Designing an antibody Fv against an archaeal Lrp/AsnC ligand-binding domain

This site mixes greasy side chains and an exposed strand edge with charges of both signs, so a binder must cover nonpolar surface while satisfying the polar groups around it. The target is an Lrp/AsnC ligand-binding domain-containing protein from Candidatus Naiadarchaeales. All structures and binding outcomes here are computed predictions, not assay results.

Target sequence: MISAYVLGKVEPNQEKKVVTGLKSIKGIKKAEITFGQYDFVAEVEAKDEIELKSILVDKVRLVSGIAATMTLIANNGRSA

Starting Fv: VH: EVKLVESGGGLVQPGGSLKLSCATSGFTFSDYDMYWVRQNSEKRLEWVAFISYSGSRKFYADIVKGRFTISRDNAKNTLYLQMSRLKSEDTAMYYCTRDNFGLSLKVYVEGSLVDWGQGTLVTVSA VL: DIQMTQTTSSLSASLGDRVTISCRASQDISGFLNWYQQKPDGTVKLLIFYASILHSGVPSRFSGSGSGTDYSLTISNLEQEDIATYFCQQNFYLQSTFGGGTKLEIL

Predicted structure:
Amino acid sequence: MISAYVLGKVEPNQEKKVVTGLKSIKGIKKAEITFGQYDFVAEVEAKDEIELKSILVDKVRLVSGIAATMTLIANNGRSA
Amino acid sequence: EVKLVESGGGLVQPGGSLKLSCATSGFTFSDYDMYWVRQNSEKRLEWVAFISYSGSRKFYADIVKGRFTISRDNAKNTLYLQMSRLKSEDTAMYYCTRDNFGLSLKVYVEGSLVDWGQGTLVTVSA
Amino acid sequence: DIQMTQTTSSLSASLGDRVTISCRASQDISGFLNWYQQKPDGTVKLLIFYASILHSGVPSRFSGSGSGTDYSLTISNLEQEDIATYFCQQNFYLQSTFGGGTKLEIL
């Protein structure tokens, strides 16, 4: 399992629409509107890198109102 | 070593057609989004087309929409650009480029063109 | 459509100098900006992505900075191999655009 966090910018006044669209995607665990440098954050879980890329490229980027994203891939190492 | 080798350029008359190829090696081609970027004689770079890793998504610059078709053959590790109804403004060096994928510090930012081929020259002239 | 402007088309500098190349976007691109080096032989390499992140294998004398609409590439301790044309690119949208380039020459 791979976890990742998508930080994104949206077109003006599209924050709620984008977050609603993200929540409908299988593999998105959470999506929230944020204040500050980014407009939203979404938590993604995928079984492997191929599925992660499919979610990001084929689903997240299709959500109407998203401008740009940056994805931080969590280190899925052993817990302490 | 990542290699991207473009071919299929040449001299063509206005209204003509060409198909460009980009042979790839040194990476798992089917994992990567791919782009065509062109550079004109004034050295301006222009994004031309995008194709997702699976081929399911394609996008084109407005000035080539309806005339150019991007495609890929993941079994042959090859990217293509079919160009039709060519104009003098399409004269350029055409580069095949590979998207960047979180290579350091586990960060992924789409549309960063990490690897470029040497280019293939297309000249559209009467 | 986001226009990217590099107002300086050509720079001359001496070995060991520190040079700064500017790039301006026609709207806020929130750090979604990349820098490329094109050598005289036509070879293109990614230097910096997301305004300030150094691509793997790029010497630390290259650095990027900026936010909003204004960005810059800095080359410290200029070397002979740094003779090139430098391009900025916004990737705020999938339909990305490039600056016109800044040619760097060593005196």

Numbering runs sequentially along each chain rather than following an antibody scheme. Each mutant is compared with the parent sequence, the best design up to that point.

1. Light F92Y alters a CDR-L3 ring that rests on target Lys9 and Ala67. The change is predicted to be helpful and enters the parent sequence. Tyrosine keeps both contacts, and heavy Leu103 gains one with target Ile2. The hydroxyl may suit this partly polar edge, although it makes no identified hydrogen bond.

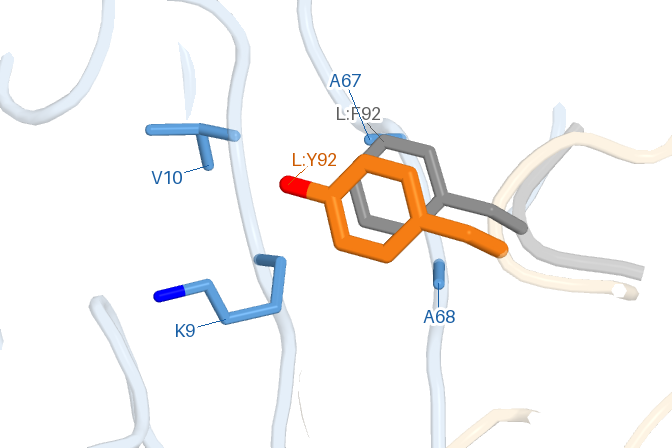
Light F92Y beside target Lys9, Val10, Ala67 and Ala68, with the old side chain gray, the new one orange and target residues blue. Here and below, any dashes link polar atoms that lie close in one sampled model; the description keeps to bonds found in a majority of the models.

2. Heavy R57Q replaces a CDR-H2 arginine that hydrogen-bonds to the target Val57 backbone and lies against target Arg61 and Leu62. This is predicted to be helpful and is carried forward. Glutamine keeps the backbone bond and adds one to Arg61, though heavy Ser56 loses its bond to target Asp58. Trading repulsion for a hydrogen bond probably explains the gain.

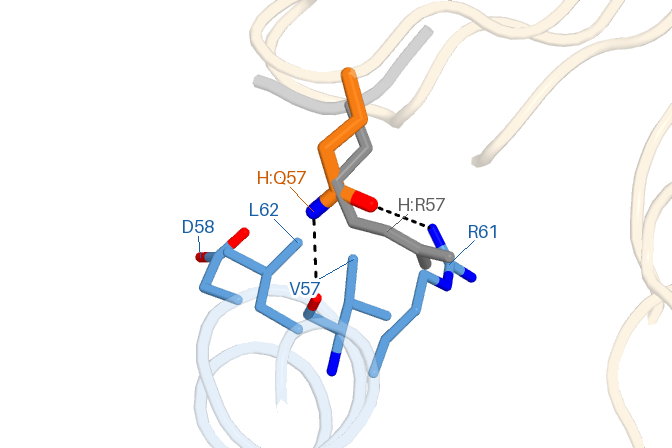
Heavy R57Q with target Val57, Asp58, Arg61 and Leu62.

3. Heavy V107F enlarges a CDR-H3 residue lying on target Met70 and Leu72. The mutant is predicted to be harmful. Phenylalanine reaches the same residues, but light Phe32 loses Met70, suggesting that the extra bulk disturbs packing shared by both chains.

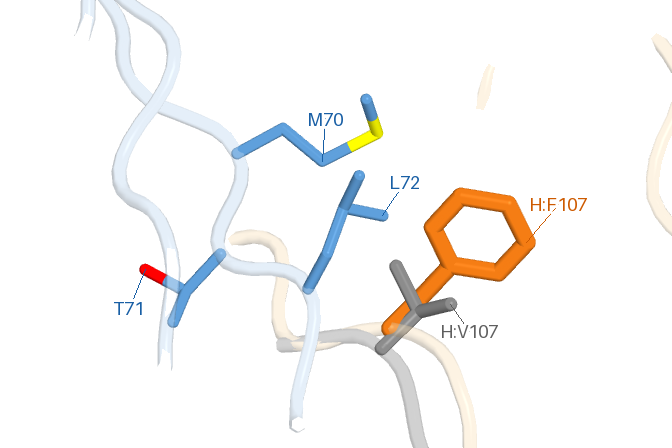
Heavy V107F with target Met70, Thr71 and Leu72.

4. Heavy Q57G and heavy L105F come together. Gln57 bonds to target Val57 and Arg61 and touches Leu62, while Leu105 has no stable contact. The pair is predicted to be very harmful. Glycine loses all those contacts, and Phe105 only grazes target Ile73. Losing the glutamine is the likelier cause, but neither change is tested alone.

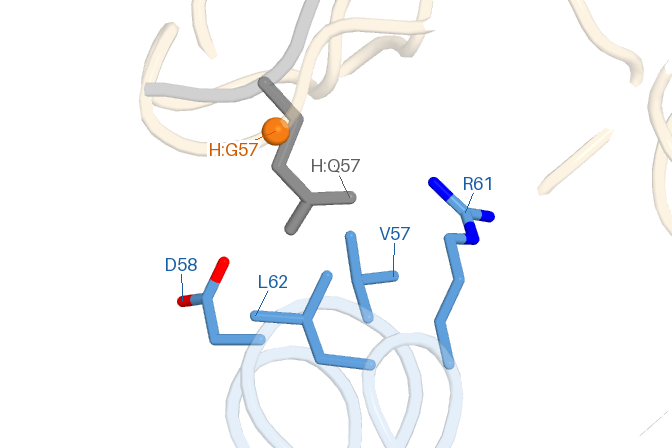
Heavy Q57G with target Val57, Asp58, Arg61 and Leu62.

5. Heavy K106Q accompanies light Y93F. Lys106 pairs through its backbone with target Ile73, and Tyr93 hydrogen-bonds to target Glu11 while touching it and Ala67. Together they are predicted to be harmful. The backbone pairing survives, but Phe93 keeps only Ala67, which points tentatively to the missing hydroxyl.

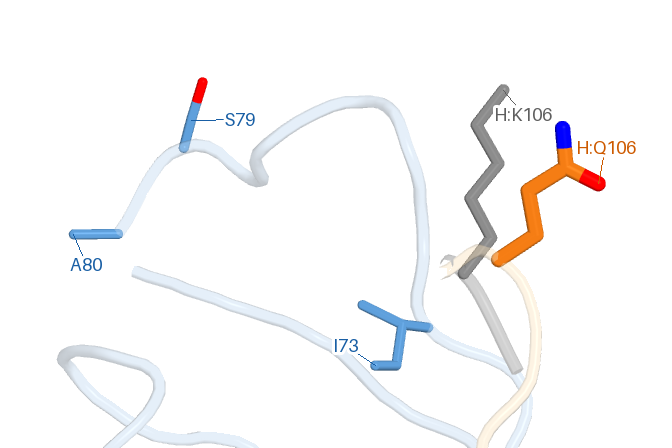
Heavy K106Q with target Ile73, Ser79 and Ala80.

6. Heavy G102L adds a side chain where glycine just brushes target Glu49. It is predicted to be harmless, with no gain, and the parent sequence stays. Leucine settles against target Leu52, Lys53 and Leu56, so added contact alone does not ensure improvement.

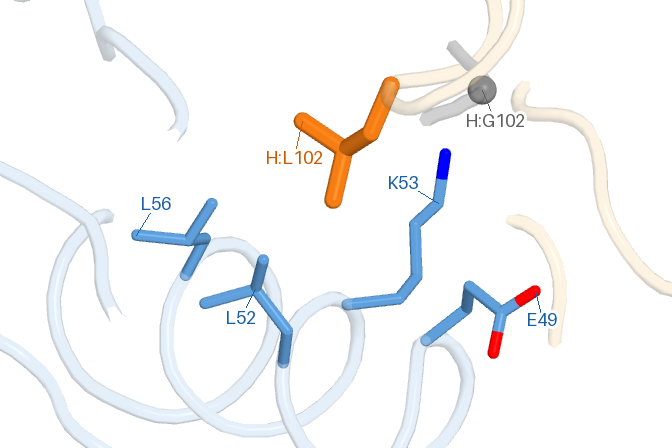
Heavy G102L with target Glu49, Leu52, Lys53 and Leu56.

7. Heavy Y53L removes a CDR-H2 ring that spans target Lys53, Val57 and Asp58 and hydrogen-bonds to Asp58. The swap is predicted to be harmful. Leucine touches only Val57. Heavy Ser56 regains its bond to Asp58, but this apparently cannot replace the ring and hydroxyl.

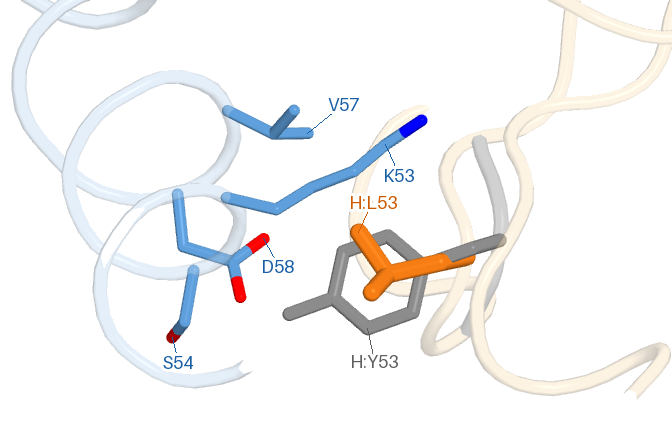
Heavy Y53L with target Lys53, Ser54, Val57 and Asp58.

8. Heavy L103V is combined with light Y92V. Leu103 touches target Ile2, Glu49 and Ile73, with a backbone bond to Glu49, and Tyr92 covers target Lys9, Ala67 and Ala68. The combination is predicted to be very harmful. Val103 has no lasting contact, Val92 keeps only Ala68, and light Tyr93 loses its bond to target Glu11. The shorter side chains probably lack reach, though their effects cannot be separated.

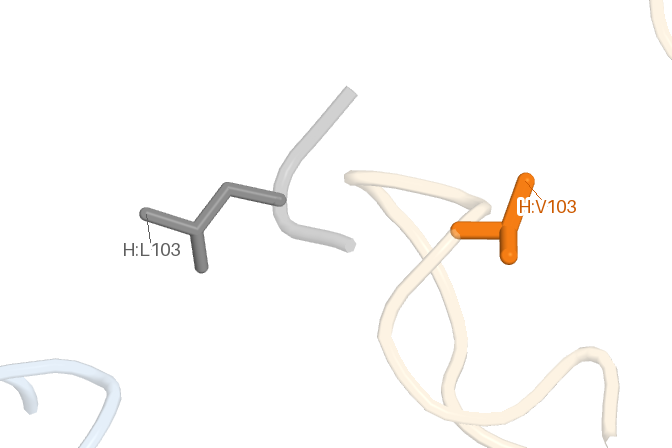
Heavy L103V, with the old binder laid onto the new pose and no target residue close enough to draw.

9. Heavy V107S puts a small polar residue in place of the valine on target Met70 and Leu72. This change is predicted to be harmful. Serine only skims target Thr71, Leu72 and Ile73, and light Phe32 again loses Met70. With both larger and smaller replacements failing, a compact nonpolar group seems to fit best.

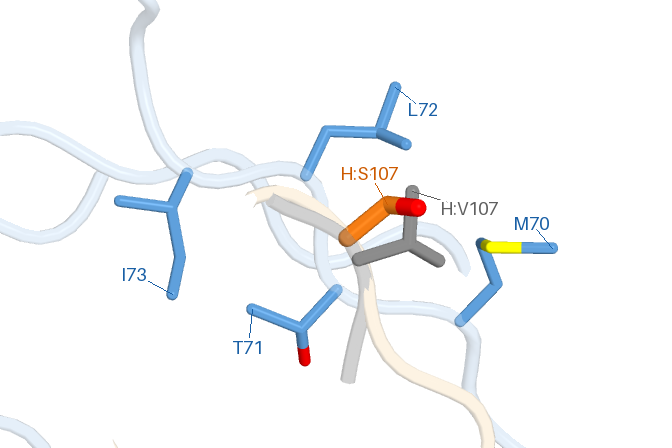
Heavy V107S with target Met70, Thr71, Leu72 and Ile73.

10. Heavy F50R and heavy F59E alter CDR-H2, where Phe50 leans on target Arg61 and Phe59 has no stable target contact. The pair is predicted to be helpful, and both join the parent sequence. Arg50 lies against Arg61 despite their like charges, Glu59 stays off the target, and heavy Val107 loses target Leu72. These contacts do not explain the gain, and neither change can be credited alone.

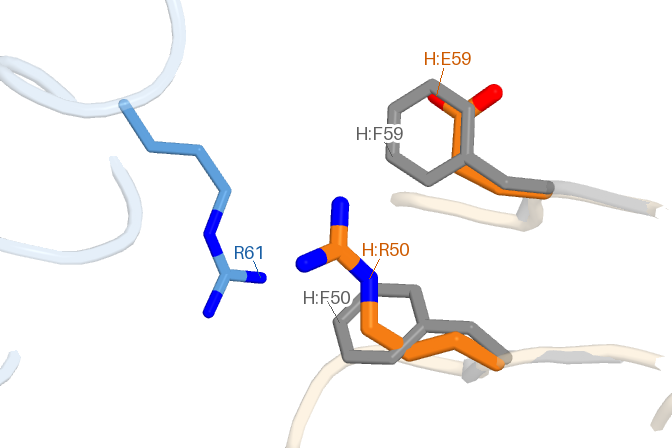
Heavy F50R and F59E with target Arg61.

11. Light S30R lengthens a CDR-L1 residue that touches target Lys9. The prediction is that this is very harmful. Arginine forms a salt bridge with target Asp39 but sits close to the positive Lys9. Light Phe32 also loses target Met70, and light Tyr93 loses target Glu11. Bulk and repulsion may unseat the light chain.

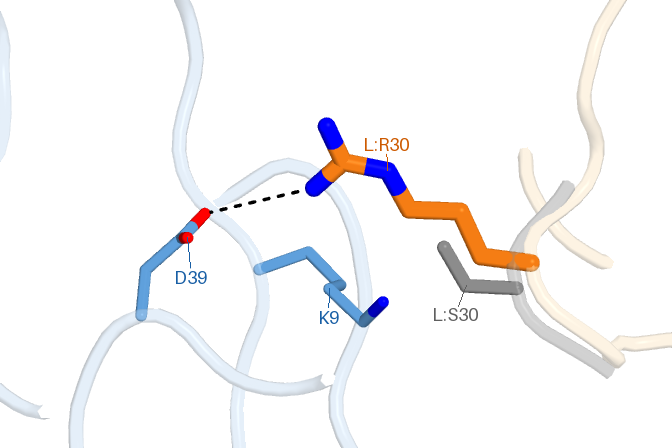
Light S30R with target Lys9 and Asp39.

12. Light N91R replaces an asparagine that hardly reaches target Ala68. The mutant is predicted to be harmless and is not kept. Arginine is just as marginal a contact, which probably explains the unchanged outcome.

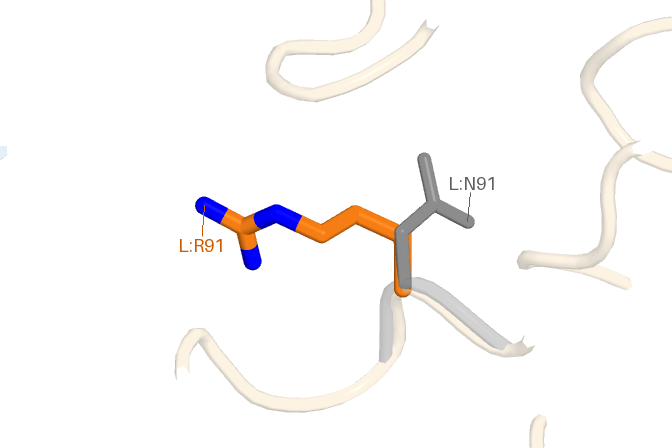
Light N91R, with no target residue close enough to draw.

13. Heavy Y53L returns on the updated parent sequence, where the tyrosine still engages target Lys53, Val57 and Asp58. It is again predicted to be harmful. Leucine retains only Val57, heavy Gln57 loses its bond to target Arg61, and heavy Leu103 loses its bond to target Glu49. The ring may help hold neighboring contacts in place.

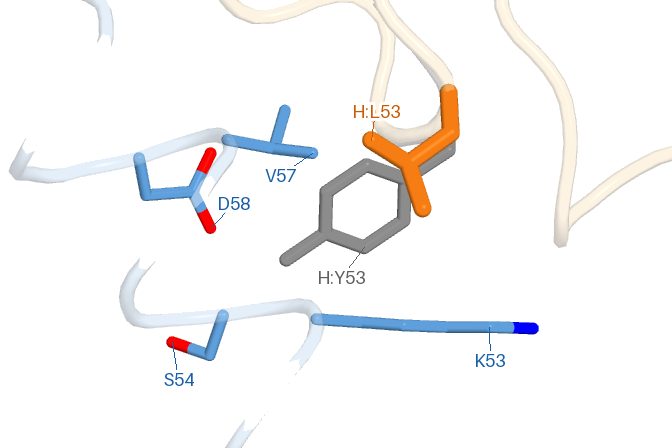
Heavy Y53L with target Lys53, Ser54, Val57 and Asp58.

14. Heavy Y53D and heavy K106R change the ring on target Lys53, Val57 and Asp58 and the residue paired with the target Ile73 backbone. This mutant is predicted to be very harmful. Arg106 preserves the pairing, and heavy Asp53 and Asp33 both form salt bridges with Lys53. However, the ring's packing disappears, and heavy Arg50 and Leu103 lose packing too. Removing the tyrosine is the probable, though not isolated, cause.

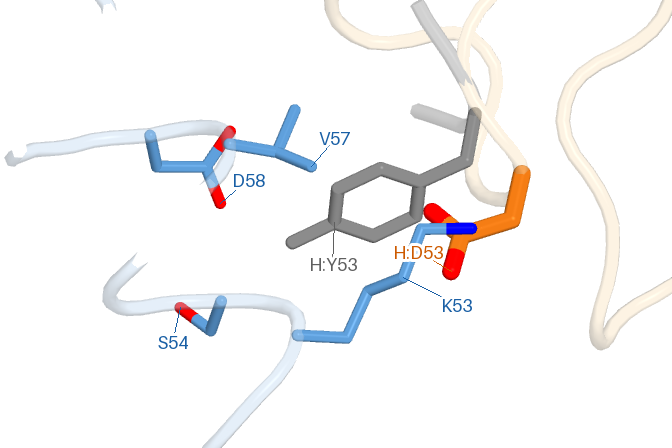
Heavy Y53D with target Lys53, Ser54, Val57 and Asp58.

15. Light Y50V shrinks a CDR-L2 tyrosine that hydrogen-bonds to target Gln37 and Tyr38 and rests on Met70. The change is predicted to be harmless, leaving the parent sequence as it is. Valine keeps only Met70, while heavy Tyr108 gains a bond to target Arg61. The lost bonds appear dispensable or compensated.

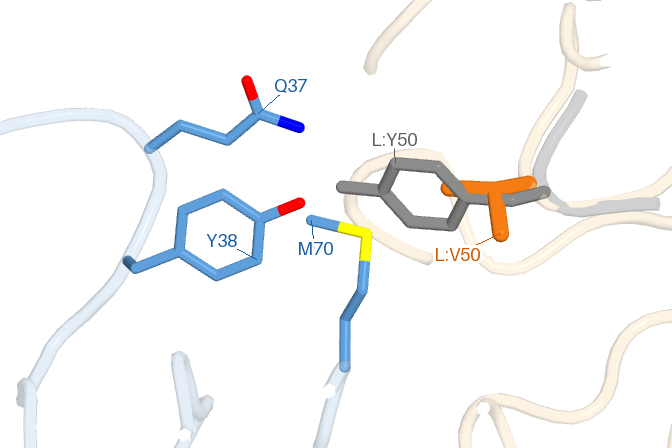
Light Y50V with target Gln37, Tyr38 and Met70.

16. Heavy L103Y comes with light Y50H. Leu103 contacts target Ile2, Glu49 and Ile73, and Tyr50 contacts target Gln37, Tyr38 and Met70. Jointly they are predicted to be harmless, and neither is kept. Histidine retains Tyr38 and Met70, while Tyr103 makes no stable contact. This suggests that the Leu103 contacts are not essential.

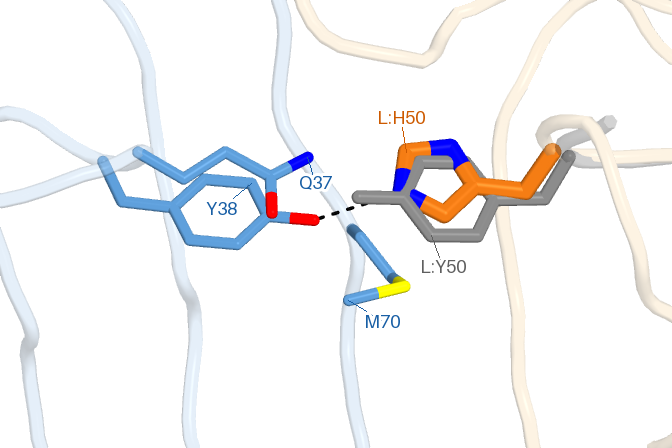
Light Y50H with target Gln37, Tyr38 and Met70.

17. Heavy Y53V places a short branched residue where tyrosine covers target Lys53, Val57 and Asp58. On its own, it is predicted to be very harmful. Valine reaches only Lys53, and heavy Gln57 loses its bond to target Arg61. A new salt bridge from heavy Asp99 to Lys53 seemingly cannot make up for the uncovered helix.

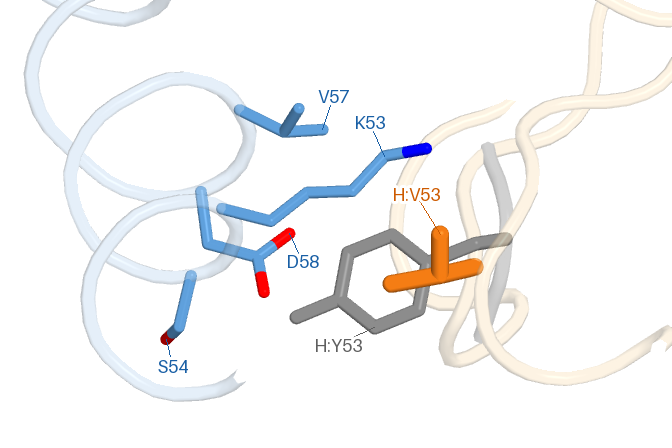
Heavy Y53V with target Lys53, Ser54, Val57 and Asp58.

18. Heavy K106F exchanges the lysine whose backbone pairs with target Ile73. It is predicted to be harmless and is not adopted. The pairing persists, as it does with glutamine and arginine, so this position probably works through its main chain.

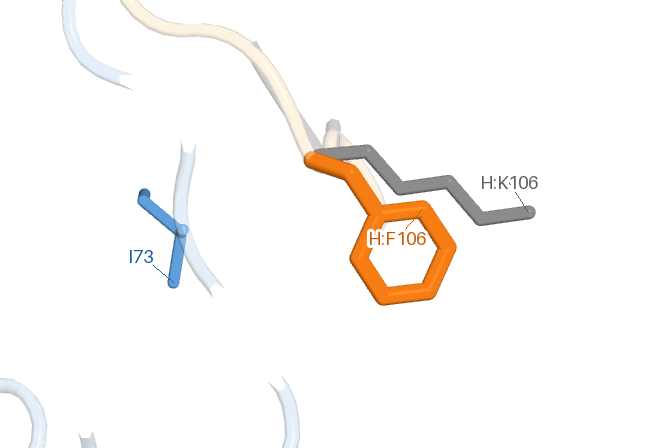
Heavy K106F with target Ile73.

The best design overall is mutant 10, carrying light F92Y and heavy R57Q, F50R and F59E. It is predicted to be far better than the starting Fv, and its modelled interface is confident.

Final Fv: VH: EVKLVESGGGLVQPGGSLKLSCATSGFTFSDYDMYWVRQNSEKRLEWVARISYSGSQKEYADIVKGRFTISRDNAKNTLYLQMSRLKSEDTAMYYCTRDNFGLSLKVYVEGSLVDWGQGTLVTVSA VL: DIQMTQTTSSLSASLGDRVTISCRASQDISGFLNWYQQKPDGTVKLLIFYASILHSGVPSRFSGSGSGTDYSLTISNLEQEDIATYFCQQNYYLQSTFGGGTKLEIL

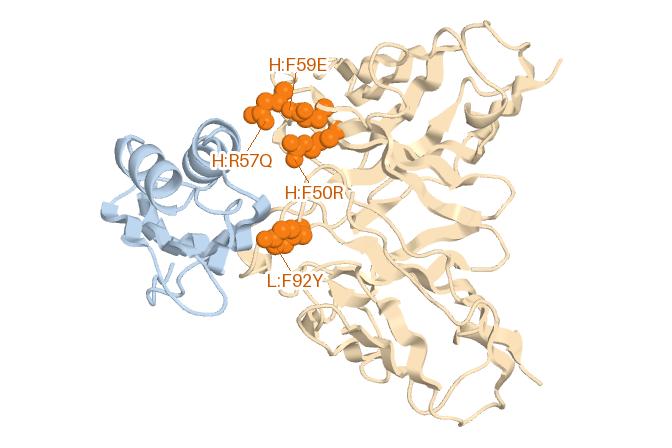
The final complex, with the target pale blue, the binder pale orange and side chains that differ from the start as orange spheres.

On the target helix, the predictions favor tyrosine at heavy 53, spanning target Lys53 and Val57 and bonding to Asp58. They also favor a neutral hydrogen-bonding residue, glutamine, at heavy 57 beside target Arg61. In the final model, Arg61 forms salt bridges with heavy Asp33 and Glu110, which may help it tolerate heavy Arg50. That arginine is supported only together with heavy Glu59.

Along the target strand, the favored designs pair the backbones of heavy 106 and 108 with target Ile73 and Thr71. They cover target Met70 with a compact valine at heavy 107, assisted by heavy Val109 and light Phe32. Near target Lys9 and Glu11, they keep a small residue at light 30 and tyrosines at light 92 and 93, with weaker evidence for 93.

Heavy 102 and 106 and light 50 and 91 tolerate the single changes tried. The predictions argue against removing the heavy 53 ring, putting a bulky or small polar residue at heavy 107, or placing arginine at light 30. A new salt bridge is not expected to repay lost packing.